# Substitutions in a nanobody against an actinomycete protein

The target was a pyridoxamine 5'-phosphate oxidase N-terminal domain-containing protein from Actinomycetes.

Target sequence: MADDTYDPRTLIADSSLGILATIRANGLPQLSPVTTVYDRDADTVLVSMTAGRAKTVNLRRDPRAAVEFTSADGYTWATAEGAVTLTGPGTEPDGPEVDALVEYYRRGAGEHPDWDEYRSVMVSDRRVLMTLHIERVYGEKLR

Starting nanobody, numbered sequentially along the chain: DVQLQASGGGSVQAGGSLRLSCVASQNLHGSFYVGWYRQVPGSQRERVALIVFKKIEYAGSVEGRFTISRDNAKNSIYLQMNNLKPEDSAVYYCRALIDDDYWGQGTQVTVSS

Predicted structure:
């Protein structure tokens, strides 16, 4: 049965894979899997994406989004909703846009073995950092 | 467009070892989620091993016997499978979440008793 002591932010913090929902021009949702980092101090969910993807184009037009998380056994889930800001793509490996992607990696994975190469790839791949500013969280633990 | 090419499957006796490889057609620096899955006919595809950032997770049925690794210089993901059992027989698929969700074509592993 549902665990009424459950805090959905626990699953968000413990997860690295979520389903991002963005809004298409025609109003239908667009769903895709994304790798997430939760910043507890800022209460934000961070996602790295490329500038040309549908999700990124949708978010530039309409910053409303949600990310859903489900546990491996399917009995615990959480959704974070809010407004998104997008940072990038950066054109300078040493620039602030790429700095933000470095911090995203550091939070998720720790030190990269070759930061110069990572920074160069972030520029060449036209990487963008999505920051979801959480306005609402809900979810349930059924077991 | 990214392609994942899985290889290294084959037939072995129980107790044997195999090493699966998965080569991506472009760099994996943007891929923070890589893994191996397997499927027998008539069953759902199941997770075997994942690397998510620096965290490694295994299905309980393979823990201690299988090791996932990655080599970004070779754009490759590996699964070392030791002490194989007939229950490990399946098609094994690699997965990488780069700028989209990509799957390899599969490689057959057959373990005979």
């Amino acid at each position: 049965m549902a665990d009424d002591t459950y805090d959905p932010r626990t699953l968000i913090a413990d997860s690295s894979l979520g389903i991002l929902a963005t809004i298409r021009a025609n109003g239908l949702p667009q769903l895709s899997p994304v790798t997430t980092v939760y910043d507890r101090d800022a209460d934000t969910v961070l996602v790295s994406m490329t500038a040309g993807r549908a999700k990124t184009v949708n978010l530039r037009r309409d910053p409303r989004a949600a990310v859903e998380f489900t546990s491996a056994d399917g009995y615990t889930w959480a959704t974070a909703e809010g407004a998104v800001t997008l940072t990038g793509p950066g054109t300078e490996p040493d620039g602030p846009e790429v700095d933000a992607l470095v911090e995203y990696y550091r939070r998720g994975a720790g030190e990269h073995p070759d930061w110069d190469e990572y920074r160069s790839v972030m520029v060449s791949d036209r990487r963008v950092l999505m920051t979801l500013h959480i306005e609402r969280v809900y979810g349930e633990k059924l077991r | 467009d990214v392609q994942l090419q899985a290889s290294g499957g084959g037939s072995v006796q129980a107790g044997g070892s195999l090493r699966l490889s998965c080569v991506a057609s472009q760099n994996l620096h943007g891929s923070f989620y890589v893994g191996w899955y397997r499927q027998v006919p008539g069953s759902q595809r199941e997770r075997v091993a994942l690397i998510v950032f620096k965290k490694i997770e295994y299905a309980g049925s393979v823990e201690g016997r299988f090791t996932i690794s990655r080599d970004n210089a070779k754009n490759s993901i590996y699964l070392q499978m030791n002490n194989l059992k007939p229950e490990d027989s399946a098609v094994y698929y690699c997965r990488a979440l780069i700028d989209d969700d990509y799957w390899g074509q599969g490689t057959q592993v057959t373990v005979s008793s």

All structures and effects on binding described here came from computational prediction, not laboratory measurement.

## Trial 1: L97I and D100Y

In the binder's CDR3, L97 rested on target P33 and V34, and D100 formed a salt bridge with target R53. Between the L97I/D100Y variant and the parent sequence, the predicted advantage went to the parent. The variant could not be placed reliably, and neither substitution could be singled out.

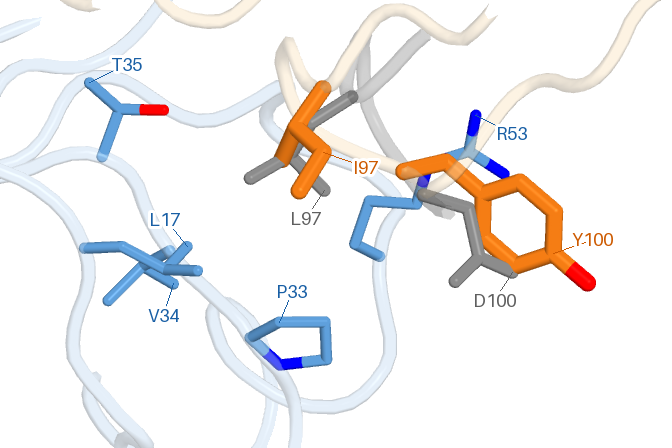
L97I and D100Y near target L17, P33, V34, T35 and R53, with old side chains gray, new ones orange and target residues blue. In every panel, a dashed line is a polar contact in that particular model; some don't hold up in repeat predictions, and the text doesn't count them.

## Trial 2: K54F

K54, in CDR2, lay against target A109. With K54F introduced, predicted affinity fell sharply. No dependable binding arrangement emerged, so contacts could not explain the loss. Lysine stayed.

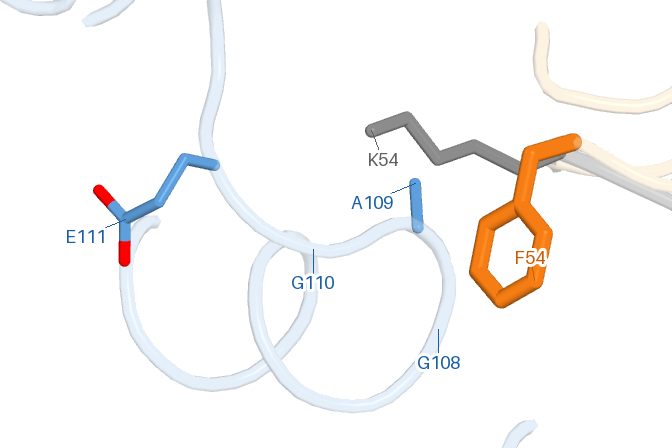
K54F beside target G108, A109, G110 and E111.

## Trial 3: Y102N

Y102, in CDR3, only grazed target R53. The computed verdict on Y102N was a roughly equivalent binder, and tyrosine was retained. Asparagine made no lasting contact. Binder D99 gained bonds to target T50 and R127, perhaps offsetting the hydrogen bonds lost by binder H29 and I98.

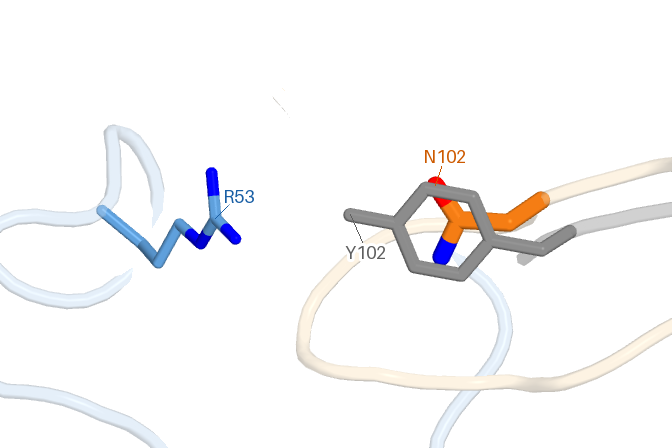
Y102N near target R53.

## Trial 4: H29I

H29, in CDR1, hydrogen-bonded to target E117 and leaned on both E117 and V121. The modelled grip of the H29I variant tightened, and it became the parent sequence. Isoleucine gave up the hydrogen bond but added target Y118 to its packing, while binder Y102 gained a hydrogen bond to target R53. This helical face probably rewarded nonpolar coverage more than a polar bond.

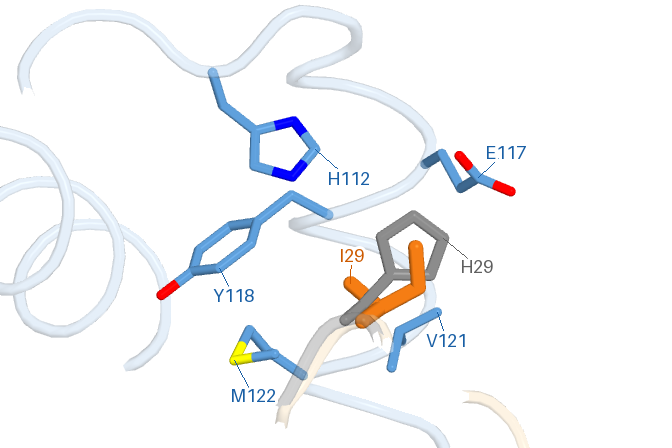
H29I among target H112, E117, Y118, V121 and M122.

## Trial 5: N27R and G30L

In CDR1, N27 brushed target V121 and D125, and the G30 backbone hydrogen-bonded to target R127. Against N27R/G30L, the parent sequence held the predicted advantage. Both new side chains met target V121, and leucine also reached D125 and R127, but binder I29 shifted from target Y118 to H112. Added bulk at either position may have displaced the loop.

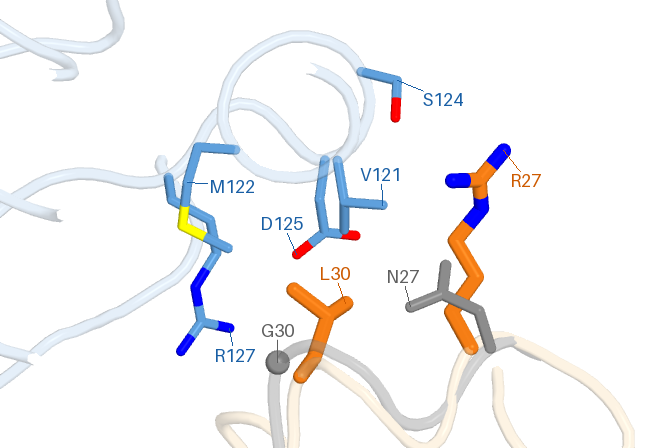
N27R and G30L near target V121, M122, D125 and R127.

## Trial 6: F53L and D99P

F53, in CDR2, nestled among target T35, V37, Y104, G108 and A109. D99, in CDR3, touched target T50, paired with R53 and hydrogen-bonded through backbone to K55. With F53L and D99P introduced, computed affinity dropped steeply, and both were discarded. No reliable complex was obtained. Leucine removed an aromatic ring, while proline removed a charge and constrained the backbone; either could have been responsible.

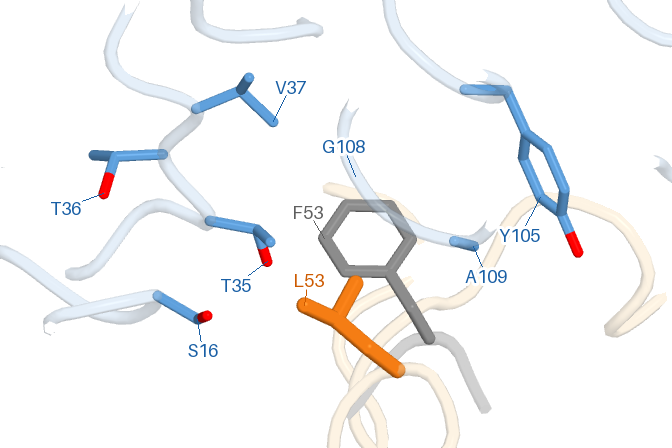
F53L among target S16, T35, V37, Y105, G108 and A109.

## Trial 7: Y33L

Y33, in CDR1, sat against L17 on a target strand. The predicted verdict on Y33L was an improved binder, and the substitution was carried forward. Leucine kept the same partner, so the contacts left the gain unexplained, though a smaller aliphatic group may have fitted this nonpolar spot more comfortably.

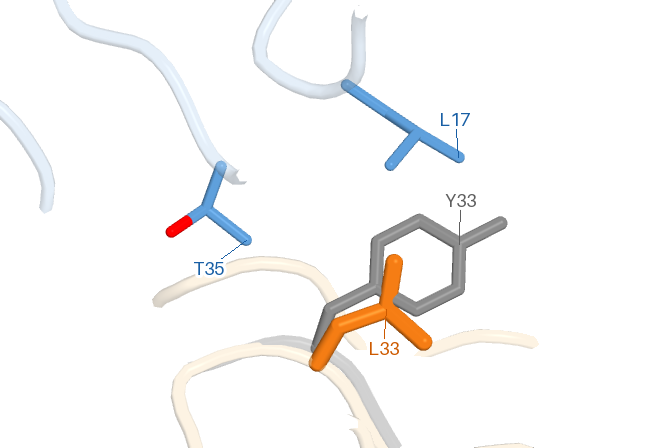
Y33L beside target L17 and T35.

## Trial 8: F32M

F32, in CDR1, contacted target T35, Y104, Y105 and Y118. The modelled hold of the F32M variant strengthened, making it the parent sequence. Methionine retained target T35 and Y105, and binder F53 now reached target T36, although binder K54 lost a hydrogen bond to the target E111 backbone. The flexible chain possibly let the nearby F53 ring settle more fully.

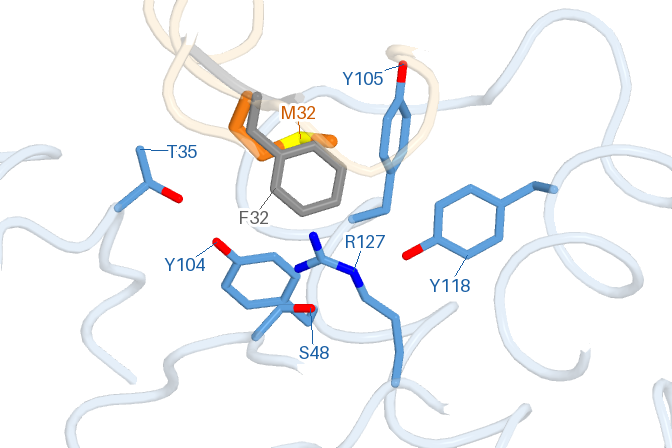
F32M among target T35, Y104, Y105 and Y118.

## Trial 9: G30A

Binder G30 made only glancing contact with target M122 and R127. Comparing G30A with the parent sequence, the prediction favored the parent. Alanine pressed against target R127, and binder D99 gained a hydrogen bond to target T50. These gains did not explain the decline; the loop may have needed glycine's backbone freedom.

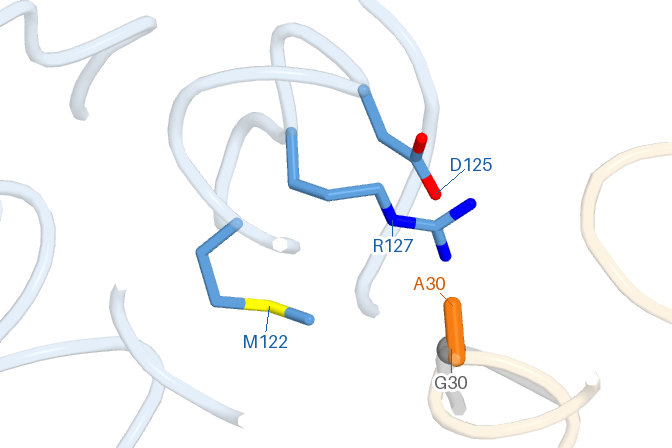
G30A near target M122, D125 and R127.

## Trial 10: F53Y

Binder F53 lay between target S16 and T35–V37 and the helical residues Y104, G108 and A109. With F53Y introduced, expected affinity fell greatly, so phenylalanine stayed. Tyrosine hydrogen-bonded to the target T36 backbone but lost packing against T35, T36 and Y104. Accommodating the hydroxyl probably pulled the ring from its seat.

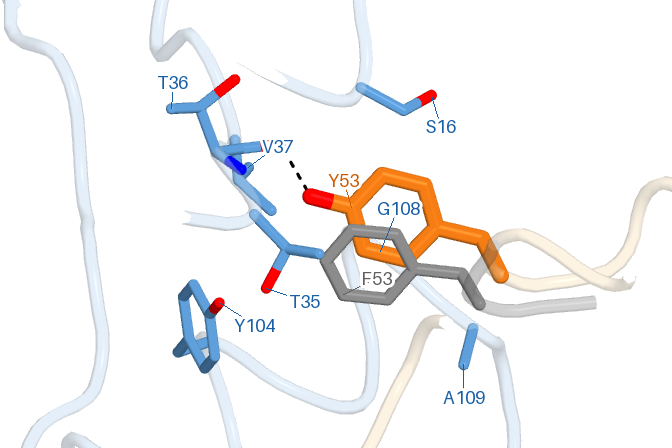
F53Y among target S16, T35, T36, V37, Y104, G108 and A109.

## Trial 11: G30A and S31A

In CDR1, G30 skimmed target M122 and R127, while S31 had no consistent partner. The computed verdict on G30A/S31A was an impaired binder, and the pair was dropped. Neither alanine made firm contact. Binder I98 lost its backbone hydrogen bond to target R127, and binder D101 left target P33. Given trial 9, G30A was the likelier cause.

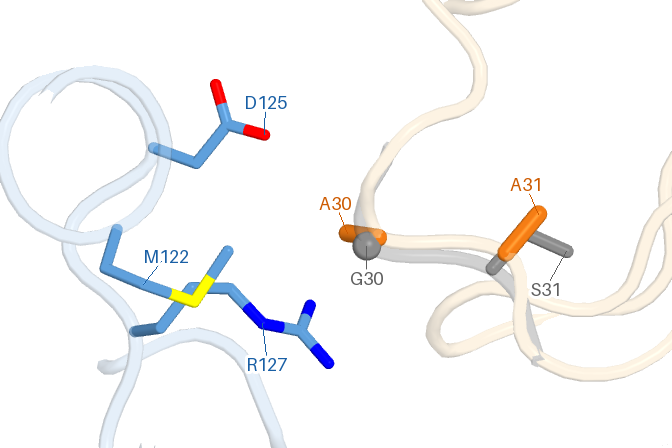
G30A and S31A near target M122, D125 and R127.

## Trial 12: S31A and V52L

Binder S31 lacked a stable contact, and V52, in CDR2, touched target S16. The predicted grip of the S31A/V52L variant tightened, and both substitutions entered the parent sequence. Alanine remained unengaged, and leucine stayed on S16. Binder D99 gained a hydrogen bond to target T50, while binder D100 lost its salt bridge to target R53. Leucine's longer reach may have helped, but neither substitution was tested alone.

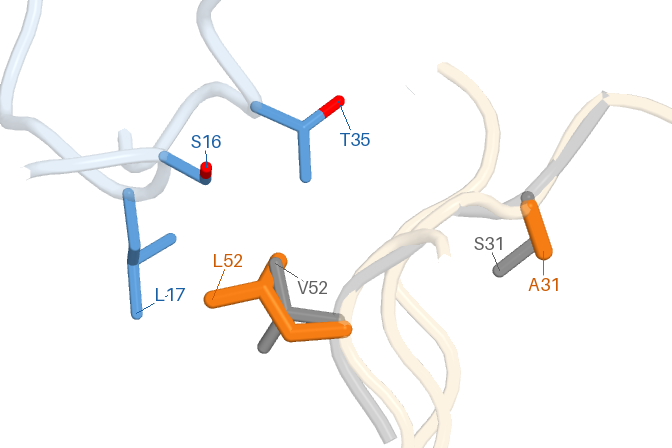
S31A and V52L with target S16, L17 and T35.

## Trial 13: I29K

Binder I29 covered target E117, Y118 and V121. Against I29K, the parent sequence had a large predicted advantage. Lysine formed a salt bridge with E117 but abandoned the other two residues, and binder I98 lost its hydrogen bond to target R127. As with histidine, a polar bond seemed a poor exchange for nonpolar packing.

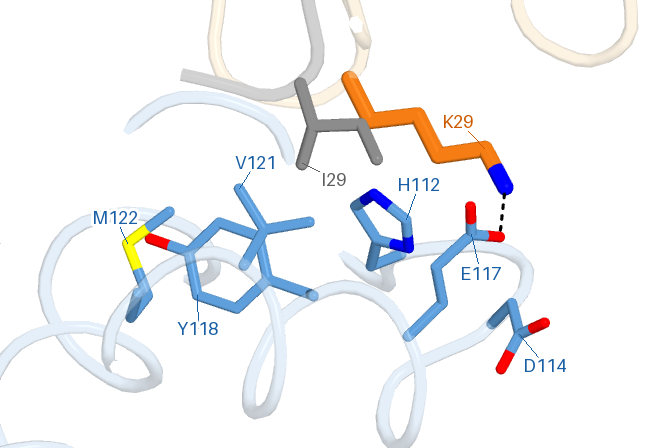
I29K near target H112, E117, Y118 and V121.

## Trial 14: V34T

The binder's V34, in CDR1, had no persistent contact with the target. With V34T introduced, modelled affinity declined, and valine was kept. Threonine made no steady contact either, so the interface offered no explanation. A polar group may have disturbed the nanobody's own packing.

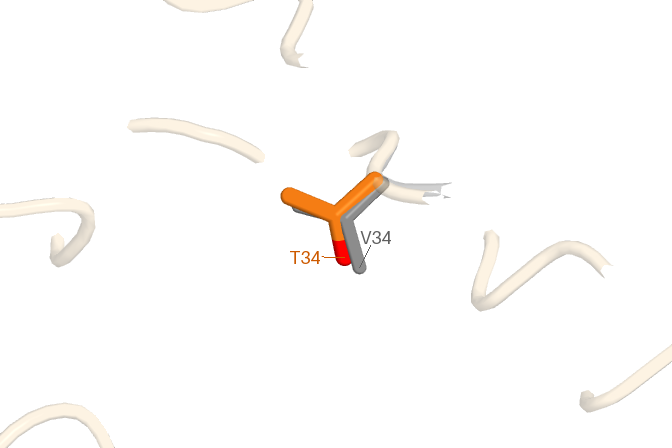
V34T, with no target residue close enough to be drawn.

## Trial 15: Y102D

Binder Y102 hydrogen-bonded to target R53. Y102D was predicted to be a poorer binder and was set aside. Aspartate found no stable partner, despite a charge complementary to R53, and binder N27 lost its hydrogen bond to target D125. Binder D99 gained bonds to target T50 and R127, as with Y102N. Tyrosine perhaps mattered more now that it engaged R53.

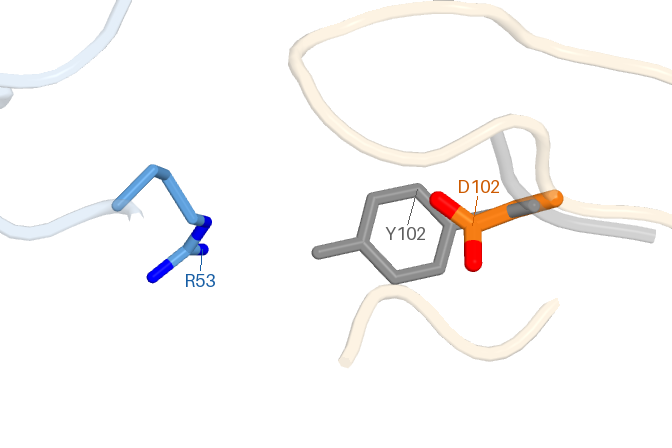
Y102D near target R53.

## Trial 16: N27Y

Binder N27 hydrogen-bonded to target D125. The computed grip of the N27Y variant loosened markedly, leaving the parent sequence unchanged. Tyrosine traded that bond for contact with target V121, and binder I29 additionally touched target H112. Similar contacts had appeared with N27R/G30L, suggesting that a large residue here shifted CDR1 unfavorably.

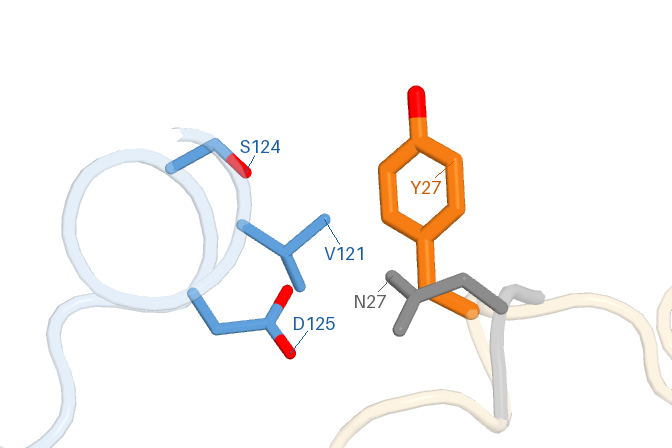
N27Y near target V121, S124 and D125.

## The design with H29I, S31A, F32M, Y33L and V52L

The best design carried these five substitutions. It was predicted to bind far better than the starting nanobody, with a confidently modelled interface.

Final sequence: DVQLQASGGGSVQAGGSLRLSCVASQNLIGAMLVGWYRQVPGSQRERVALILFKKIEYAGSVEGRFTISRDNAKNSIYLQMNNLKPEDSAVYYCRALIDDDYWGQGTQVTVSS

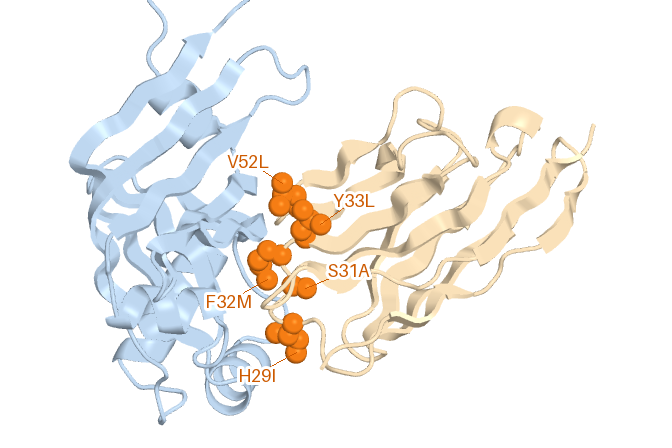
The final complex, with the target pale blue, the binder pale orange and side chains that differ from the start as orange spheres.

## What the target wanted from a binder

The predictions favored well-fitted nonpolar side chains: isoleucine at binder position 29 against target E117, Y118 and V121; methionine at 32 against target T35, Y104 and Y105; leucine at 33 against target L17; and phenylalanine at 53 between strand and helix. Binder L52, on target S16, was favored together with A31.

Around these, the preferred model kept binder K54 on target A109 and binder L97 and D101 on target P33. Polar links joined binder N27 to target D125, the binder I98 backbone to target R127, binder D99 to target T50, R53 and K55, and binder D1 and Y102 to target R53.

The predictions disfavored bulk at binder positions 27 and 30, a polar group at 29, 34 or 53, phenylalanine at 54 and aspartate at 102, as well as the pairs L97I/D100Y and F53L/D99P. At positions 29 and 53, they consistently preferred fuller packing to an added hydrogen bond or salt bridge.